The target was the nucleoid-associated protein CFE21_00365 from Bacteroidota, possibly just one domain of it. The site was a mostly helical surface, where acidic and hydrophobic side chains lay close together beside a short loop between strands. The binder was a nanobody of 122 residues. Every structure and every effect on binding described here was computed, and none was measured.

The target sequence was: MFDKLGAAKQMADDVKAKLDTITVTGEAANGQVKVVSTGNRKITEVTVDESLLNPVNKEELEDLLVIATNRALELAENVSESEMRAMMSSMMPGLGGLFGK

The starting nanobody was: QVQLVETGGGLVQAGGSLRLSCAASGNIGGRNIMGWYRQAPGKQRELVAAISRSGTTDYADSVQGRFTISRDNAKNAVYLQMNSLTPEDTAVYFCNARVLEPSGGGSLYNYWGQGTQVTVSS

Co-folded model of the target and the binder:
């Protein structure tokens, strides 16, 4: 009853479920702006240091949010690729050398 | 490397006015905020006024309505017009530039001038 399409769907579902439990954090300004994402690129938290909450800092804060958000999304993509690669290696022994990591 | 040079400090009688100037050497390009801080003897350095590159300002409550900050982006200069001075305004005034470097995780750098003395006699 186990076929290639069913196994691939289950593996994709398993990776997706695992990635929901993993978080990554993109930072800017030495941690004064932080953006947290799941491994599925769902943003779950944004924090900003109180020193940046003044109208004079508006444009600075906007730039820092772009930087931190893009970093968080990059990290989430990296984790997603790593988890998919690890799942494929465990499912198909002997392929890890070519798909390694 | 950014260097800030203040001018315009001095001795003035209460009720008088002074204008401080600060010029940045080199190009402080990108997103930056320039401003003035002051420190009286035995006290912590405090913000007086700040202005963004686009002209948004912030003033300490104690100087609101008496001091005006402005900047000339072409000259990389910031100015503080100080009116209705009182002895409580006596302090060393420091020029500050806070510069966002977008590479390397969005670093914020603070540059400080050496300070200029403002003394308000009663």
């Amino acid at each position: 009853m186990f076929d290639k399409l069913g196994a691939a769907k289950q593996m994709a579902d398993d990776v997706k479920a695992k990635l929901d439990t993993i978080t990554v954090t993109g930072e800017a300004a030495n941690g004064q702006v932080k953006v947290v994402s799941t491994g599925n690129r769902k943003i779950t938290e944004v924090t900003v240091d109180e020193s940046l909450l003044n109208p004079v800092n508006k444009e600075e804060l906007e730039d820092l949010l772009v930087i931190a958000t893009n970093r968080a999304l990059e990290l989430a993509e990296n984790v997603s690729e790593s988890e998919m690669r690890a799942m494929m290696s465990s499912m198909m022994p002997g392929l890890g050398g070519l798909f390694g990591k | 490397q950014v260097q800030l040079v203040e001018t315009g400090g001095g001795l003035v009688q209460a009720g008088g006015s002074l204008r401080l100037s600060c010029a940045a050497s080199g190009n402080i390009g990108g997103r930056n905020i320039m401003g003035w801080y002051r420190q009286a003897p035995g006290k912590q350095r405090e913000l007086v006024a700040a202005i963004s590159r686009s002209g948004t300002t912030d003033y300490a409550d104690s100087v609101q309505g008496r001091f005006t900050i402005s900047r000339d982006n072409a000259k990389n200069a910031v100015y503080l017009q100080m009116n209705s001075l009182t002895p409580e305004d006596t302090a060393v005034y420091f020029c500050n530039a806070r510069v966002l470097e977008p590479s390397g995780g969005g670093s914020l750098y603070n540059y400080w001038g050496q300070g200029t003395q403002v003394t308000v006699s009663s």

Residues are numbered sequentially along each chain, without an antibody scheme. At the start, the binder's R31 in CDR1 and R98 in CDR3 formed salt bridges with the target's acidic E59, E60 and D63. The binder's I33 and T56 lay against target V56, its L100 and L108 against target L64, and the CDR3 backbone paired with that of target A29. Each design was made from the best one so far, called the reference, and compared with it.

Carrying R31->K, T56->Y, G105->F and G106->V, the first design formed a weaker predicted interaction than the reference. It had no reliable pose, so its contacts could not be read. Both glycines had made backbone hydrogen bonds with target A29, and bulky replacements may have restricted the loop, but four simultaneous edits left the cause open.

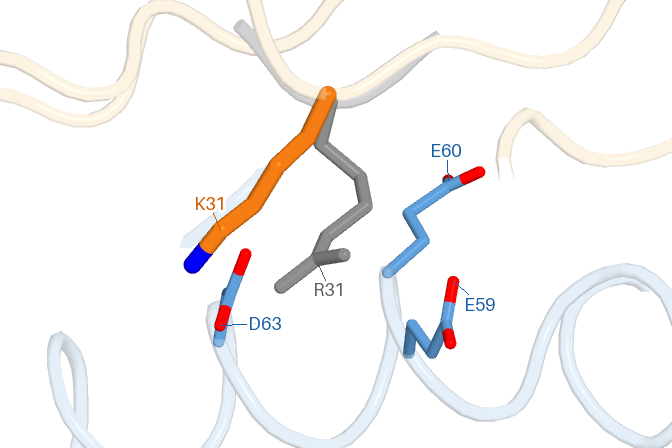
Binder edit R31->K is laid onto the earlier pose near target E59, E60 and D63, with the old side chain gray, the new one orange and target residues blue. Here and below, any dashes link polar atoms that lie close in one sampled model; the text counts only contacts that most of the models share.

Relative to the reference, D58->G with L108->F seemed to disfavor complex formation in the prediction. In CDR2, D58 had hydrogen-bonded to target N54 and touched V56, while L108 had rested on target A29, E60 and L64. Glycine removed one side chain and phenylalanine enlarged the other, and either could explain the uncertain placement of this design.

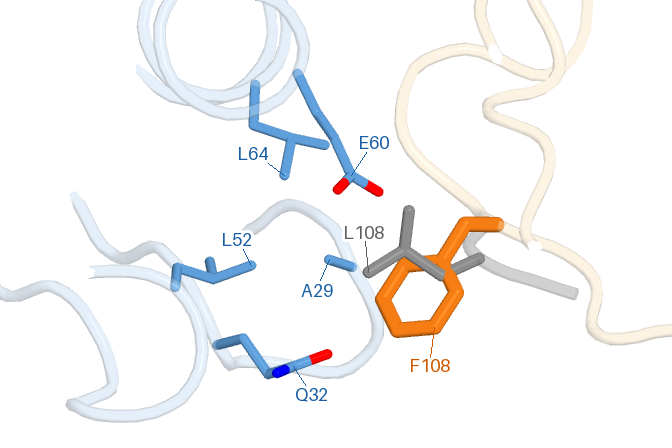
Binder edit L108->F is shown with target A29, Q32, L52, E60 and L64.

According to the structural model, S54->G, T56->F, P102->V and G106->K together decreased binding. The binder's S54 had hydrogen-bonded to target E59, T56 had covered target P55 and V56, P102 had grazed I67, and G106 had paired with A29. Glycine could not supply the serine's hydroxyl, although without a dependable pose that was only one candidate cause.

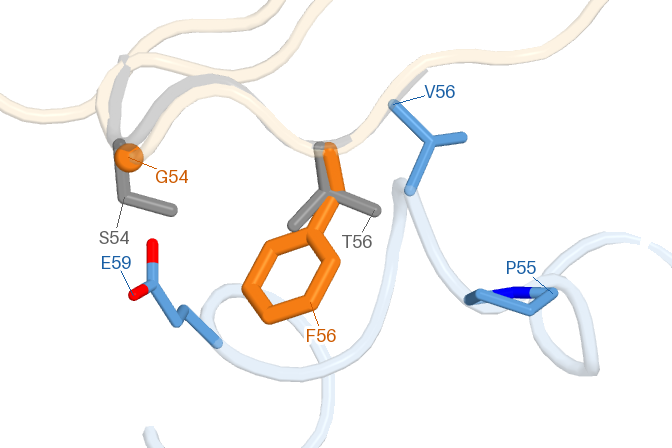
Binder edits T56->F and S54->G are laid onto the earlier pose beside target P55, V56 and E59.

There was reason to expect that I33->L, I51->V, S52->V and L100->T made binding weaker. The binder's I33 had leaned on target V56 and N57, and L100 on D63 and L64, while I51 and S52 had only brushed the target. No convincing complex emerged. These modest edits may have reshaped several nonpolar contacts at once.

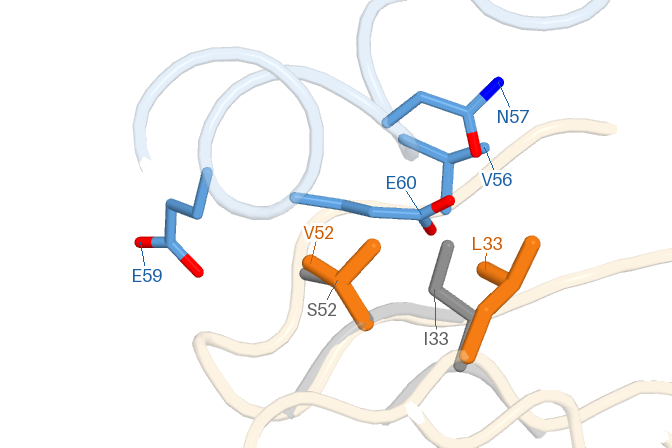
Binder edits I33->L and S52->V are laid onto the earlier pose near target V56, N57, E59 and E60.

Once R98->W, L100->F, G105->R and G106->R were introduced, the binder was predicted to bind more loosely, and its position became uncertain. The edits removed the arginine that had paired with target E60, enlarged the residue over L64, and replaced both glycines beside A29. Extra positive charge might seem suited to an acidic site, but the two new arginines did not rescue this combination.

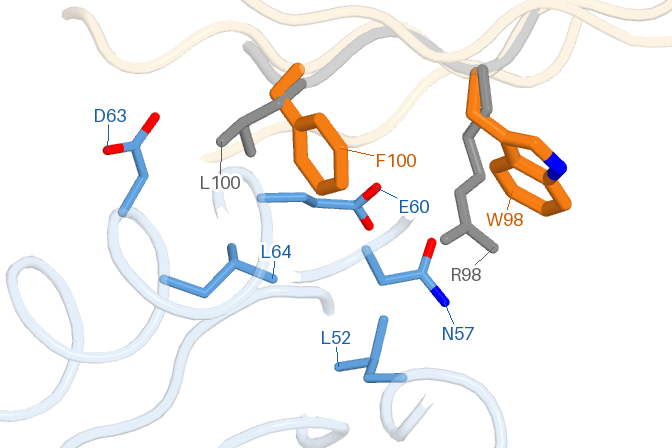
Binder edits L100->F and R98->W are laid onto the earlier pose with target L52, N57, E60, D63 and L64.

The R98->L design was evaluated next, and the computed verdict was detrimental. The binder's arginine had made a salt bridge with target E60 and a hydrogen bond with N57, and a leucine side chain can make neither. No trustworthy pose remained, and this time the loss could be assigned to one position.

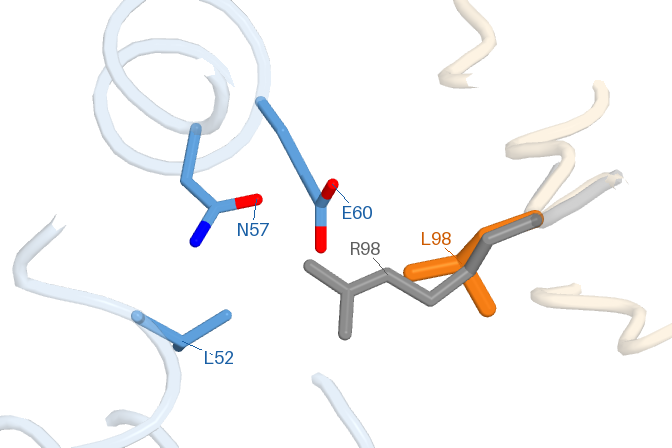
Binder edit R98->L is laid onto the earlier pose near target L52, N57 and E60.

With R98->N, the modelled interaction was weaker than that of the reference, and the pose was again unresolved. Asparagine can form hydrogen bonds, but it is short and neutral. Together with the leucine result, this suggested that polarity alone was insufficient at binder position 98, which probably needed the reach and charge to meet target E60.

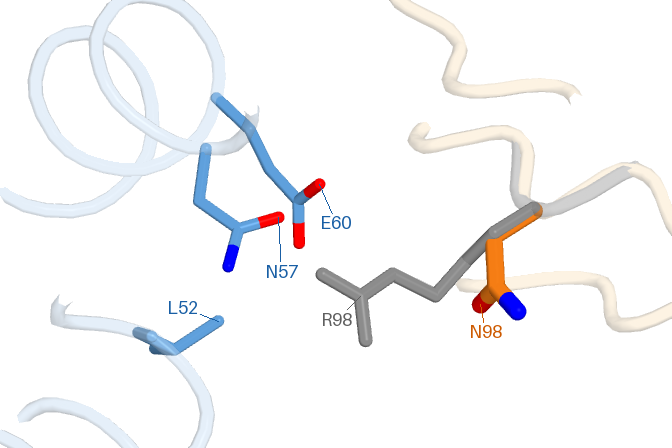
Binder edit R98->N is laid onto the earlier pose near target L52, N57 and E60.

Compared with the reference, I51->Y appeared to disfavor the predicted complex, which lacked a well-defined arrangement. The binder's I51 had made only glancing contact with target V56, so contacts did not explain the result. This position usually faces into a nanobody's core, where a tyrosine might have disturbed the support for CDR2.

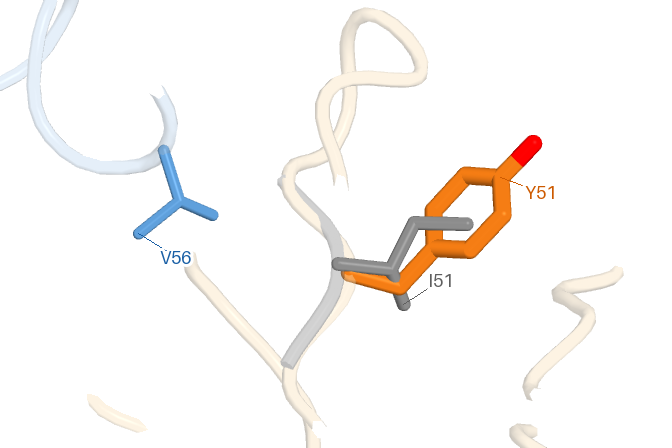
Binder edit I51->Y is shown with target V56.

In the model, S52->D with T56->I decreased binding. The binder's S52 had sat lightly against target V56 and E59, and T56 had packed against P55 and V56. An aspartate so near E59 could have been repelled, but the design could not be placed with confidence and the isoleucine was not tested separately.

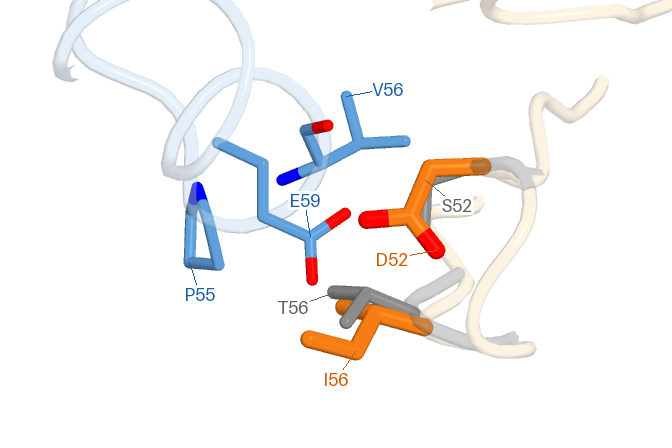
Binder edits T56->I and S52->D are laid onto the earlier pose beside target P55, V56 and E59.

R31->K on its own was expected to make binding stronger. The binder's arginine had touched target E59 and E60 and formed salt bridges with E59 and D63, whereas lysine both packed and paired with D63 alone. Binder D58 also stopped packing against target N54. These reduced contacts did not account for the gain, though the positive charge was preserved. This design became the reference, and it suggested that the first design had suffered from its other edits.

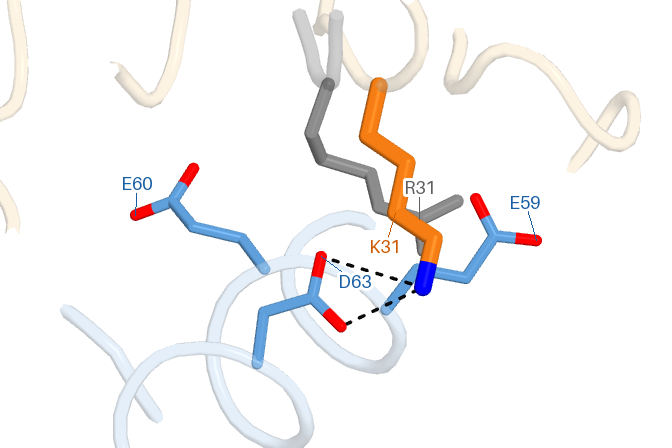
Binder edit R31->K is shown with target E59, E60 and D63.

After D58->G, G105->D, G106->S and L108->F were made, the binder was predicted to hold the target far more loosely. By now D58 only skimmed target N54 and V56, but the glycines still bonded to A29, and L108 still lay on A29, E60 and L64. No credible pose was found. The design repeated an earlier unfavorable pair and added an acid near an acidic surface, so several causes were plausible.

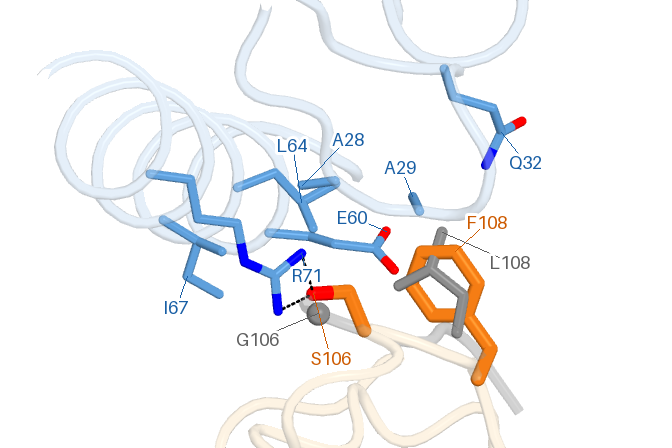
Binder edits G106->S and L108->F are shown with target A28, A29, Q32, E60, L64, I67 and R71.

For I33->L with L100->F, the computed verdict was strongly detrimental. The binder's I33 had fitted against target V56 and N57, and L100 against D63 and L64. Both replacements were still hydrophobic, yet the complex had no settled geometry. Shape therefore seemed to matter at one or both positions.

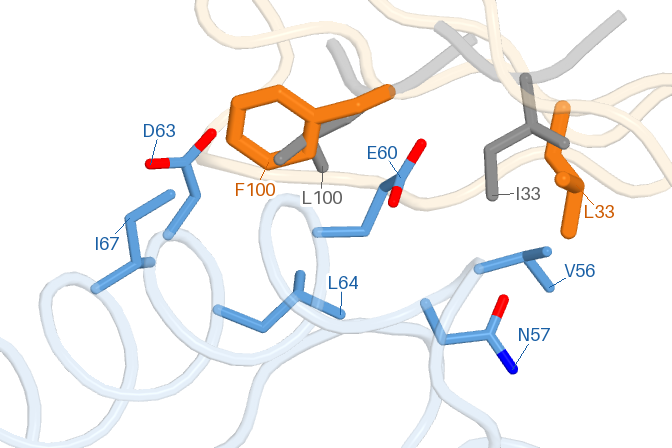
Binder edits L100->F and I33->L are shown with target V56, N57, E60, D63, L64 and I67.

Carrying D58->T and L100->I, the binder formed a stronger predicted interaction than the reference. T58 packed against target V56, which the aspartate had hardly reached, and I100 added target E60 to the leucine's contacts with D63 and L64. Binder I33 also gained E60, while G105 lost its backbone bond to target A29. Closer packing and one less negative charge may both have helped. The two edits were carried forward in the new reference.

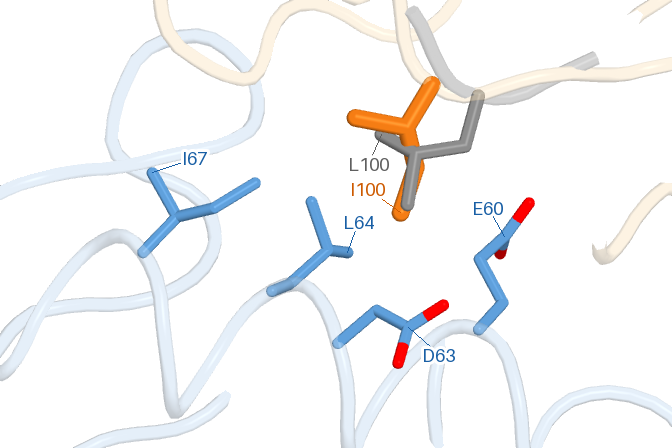
Binder edit L100->I is shown with target E60, D63, L64 and I67.

Relative to that reference, I28->L, K31->R, R53->S and G105->P seemed to favor complex formation in the model. The restored R31 kept the salt bridge with target D63, added one with E62 and packed against E59. Binder position 28 made no lasting contact with either side chain, and position 53 only grazed E59 before and after.

In CDR3, P105 retained the glycine's backbone hydrogen bond to target R71. Binder P102 and G104 gained backbone bonds to that same arginine, and P102 settled onto target I67, although R98 lost its bond to N57. Proline may have steadied the loop, but no edit was isolated, so the return to arginine could not be credited either. All four edits entered the reference.

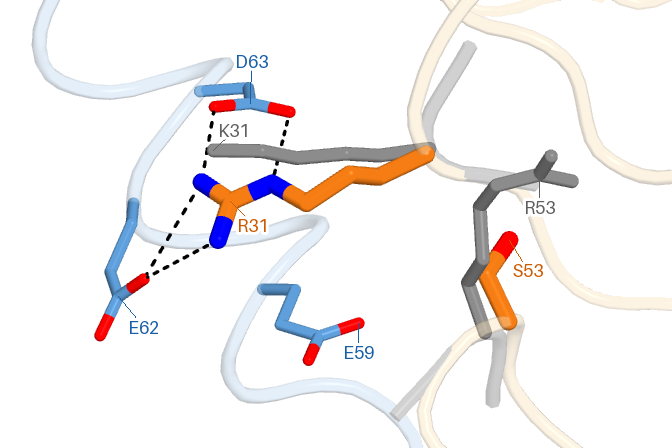
Binder edits K31->R and R53->S are shown with target E59, E62 and D63.

According to the model, the reversal I100->L decreased binding. Leucine kept target D63 and L64 but gave up E60. Elsewhere the binder lost the contacts of R31 with E62, I33 with E60 and P102 with I67, while R98 gained packing on E60 and P105 a backbone bond to A29. This single edit showed a preference for isoleucine here, perhaps because its shape seated the neighboring loops better.

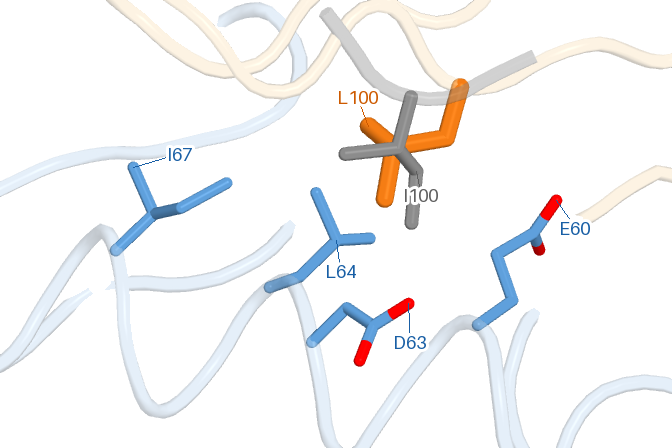
Binder edit I100->L is shown with target E60, D63, L64 and I67.

There was reason to expect that S52->A made binding much weaker. Locally, alanine lost only a faint contact with target E59 and still brushed V56. Farther away, binder P102 left target I67, and both P102 and G104 lost their bonds to R71, though R98 gained packing on E60. The serine's hydroxyl may have helped to orient the binder, since its light contacts could hardly explain so large an effect.

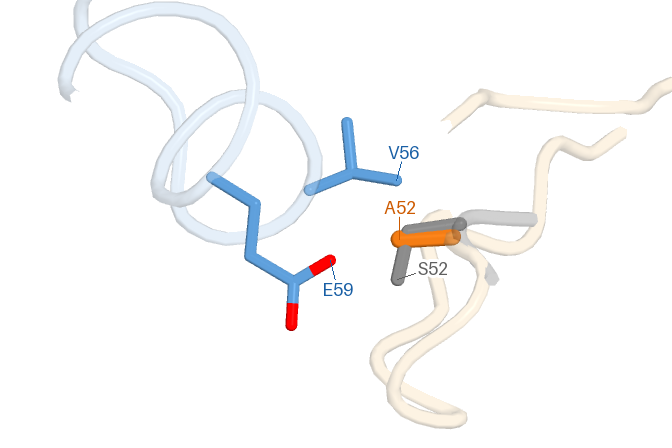
Binder edit S52->A is shown with target V56 and E59.

With I51->E and S103->Y in place, the binder was predicted to bind more loosely. Binder position 51 still just touched target V56, and position 103 remained without a stable contact. The only loss was the salt bridge between binder R31 and target E62. A charge at a normally buried position could have acted indirectly, but the tyrosine could not be excluded.

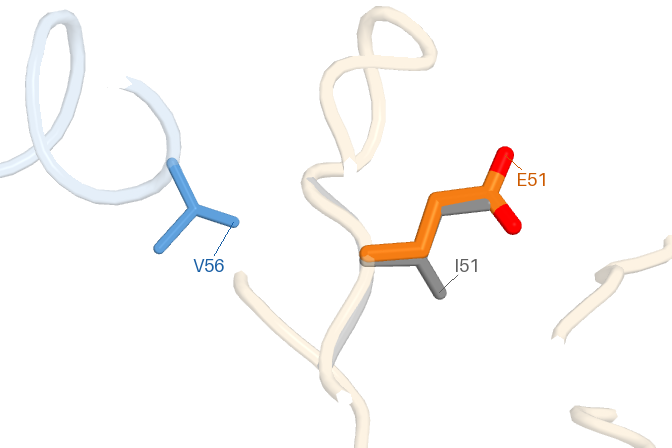
Binder edit I51->E is shown with target V56.

The computed verdict on S52->V with P105->D was strongly detrimental, and the design had no reliable pose. Valine removed the binder's hydroxyl beside target V56 and E59, and aspartate replaced the proline whose backbone had bonded to R71. The outcome agreed with the alanine result at position 52, although either edit could have contributed.

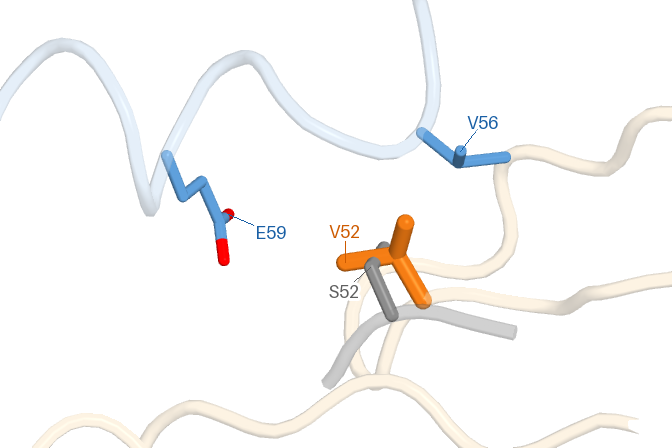
Binder edit S52->V is shown with target V56 and E59.

The best design overall therefore differed from the start by I28->L, R53->S, D58->T, L100->I and G105->P. It was predicted to bind far better than the starting nanobody, with moderate confidence in the modelled interface.

Its sequence was: QVQLVETGGGLVQAGGSLRLSCAASGNLGGRNIMGWYRQAPGKQRELVAAISSSGTTTYADSVQGRFTISRDNAKNAVYLQMNSLTPEDTAVYFCNARVIEPSGPGSLYNYWGQGTQVTVSS

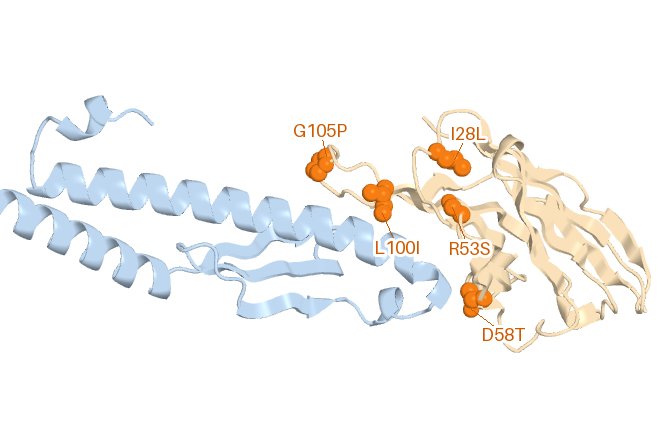
The whole final complex is shown with the target pale blue, the binder pale orange and the side chains that differ from the start as orange spheres.

For this target, the predictions favored positive charges placed directly against the acidic helix: binder R98 opposite target E60, and arginine or lysine at position 31 opposite D63. They favored aliphatic packing around those charges, with binder I33 on target V56, and I100 and L108 on L64. In CDR2, the preferred design had small hydroxyl-bearing residues, with S52 and S54 near target E59, and T56 and T58 on V56. Its CDR3 offered backbone hydrogen bonds to target R71 through P102, G104 and P105, and to A29 through G106, while P102 and S107 covered I67.

The clearest things to avoid, each predicted from a single edit, were a neutral replacement for binder R98, loss of the S52 hydroxyl, tyrosine at 51 and leucine in place of I100. The predictions also disfavored designs with aromatic residues at 56, 100 or 108, or with a replacement for G106, but those edits came only in combinations and their individual costs remained uncertain.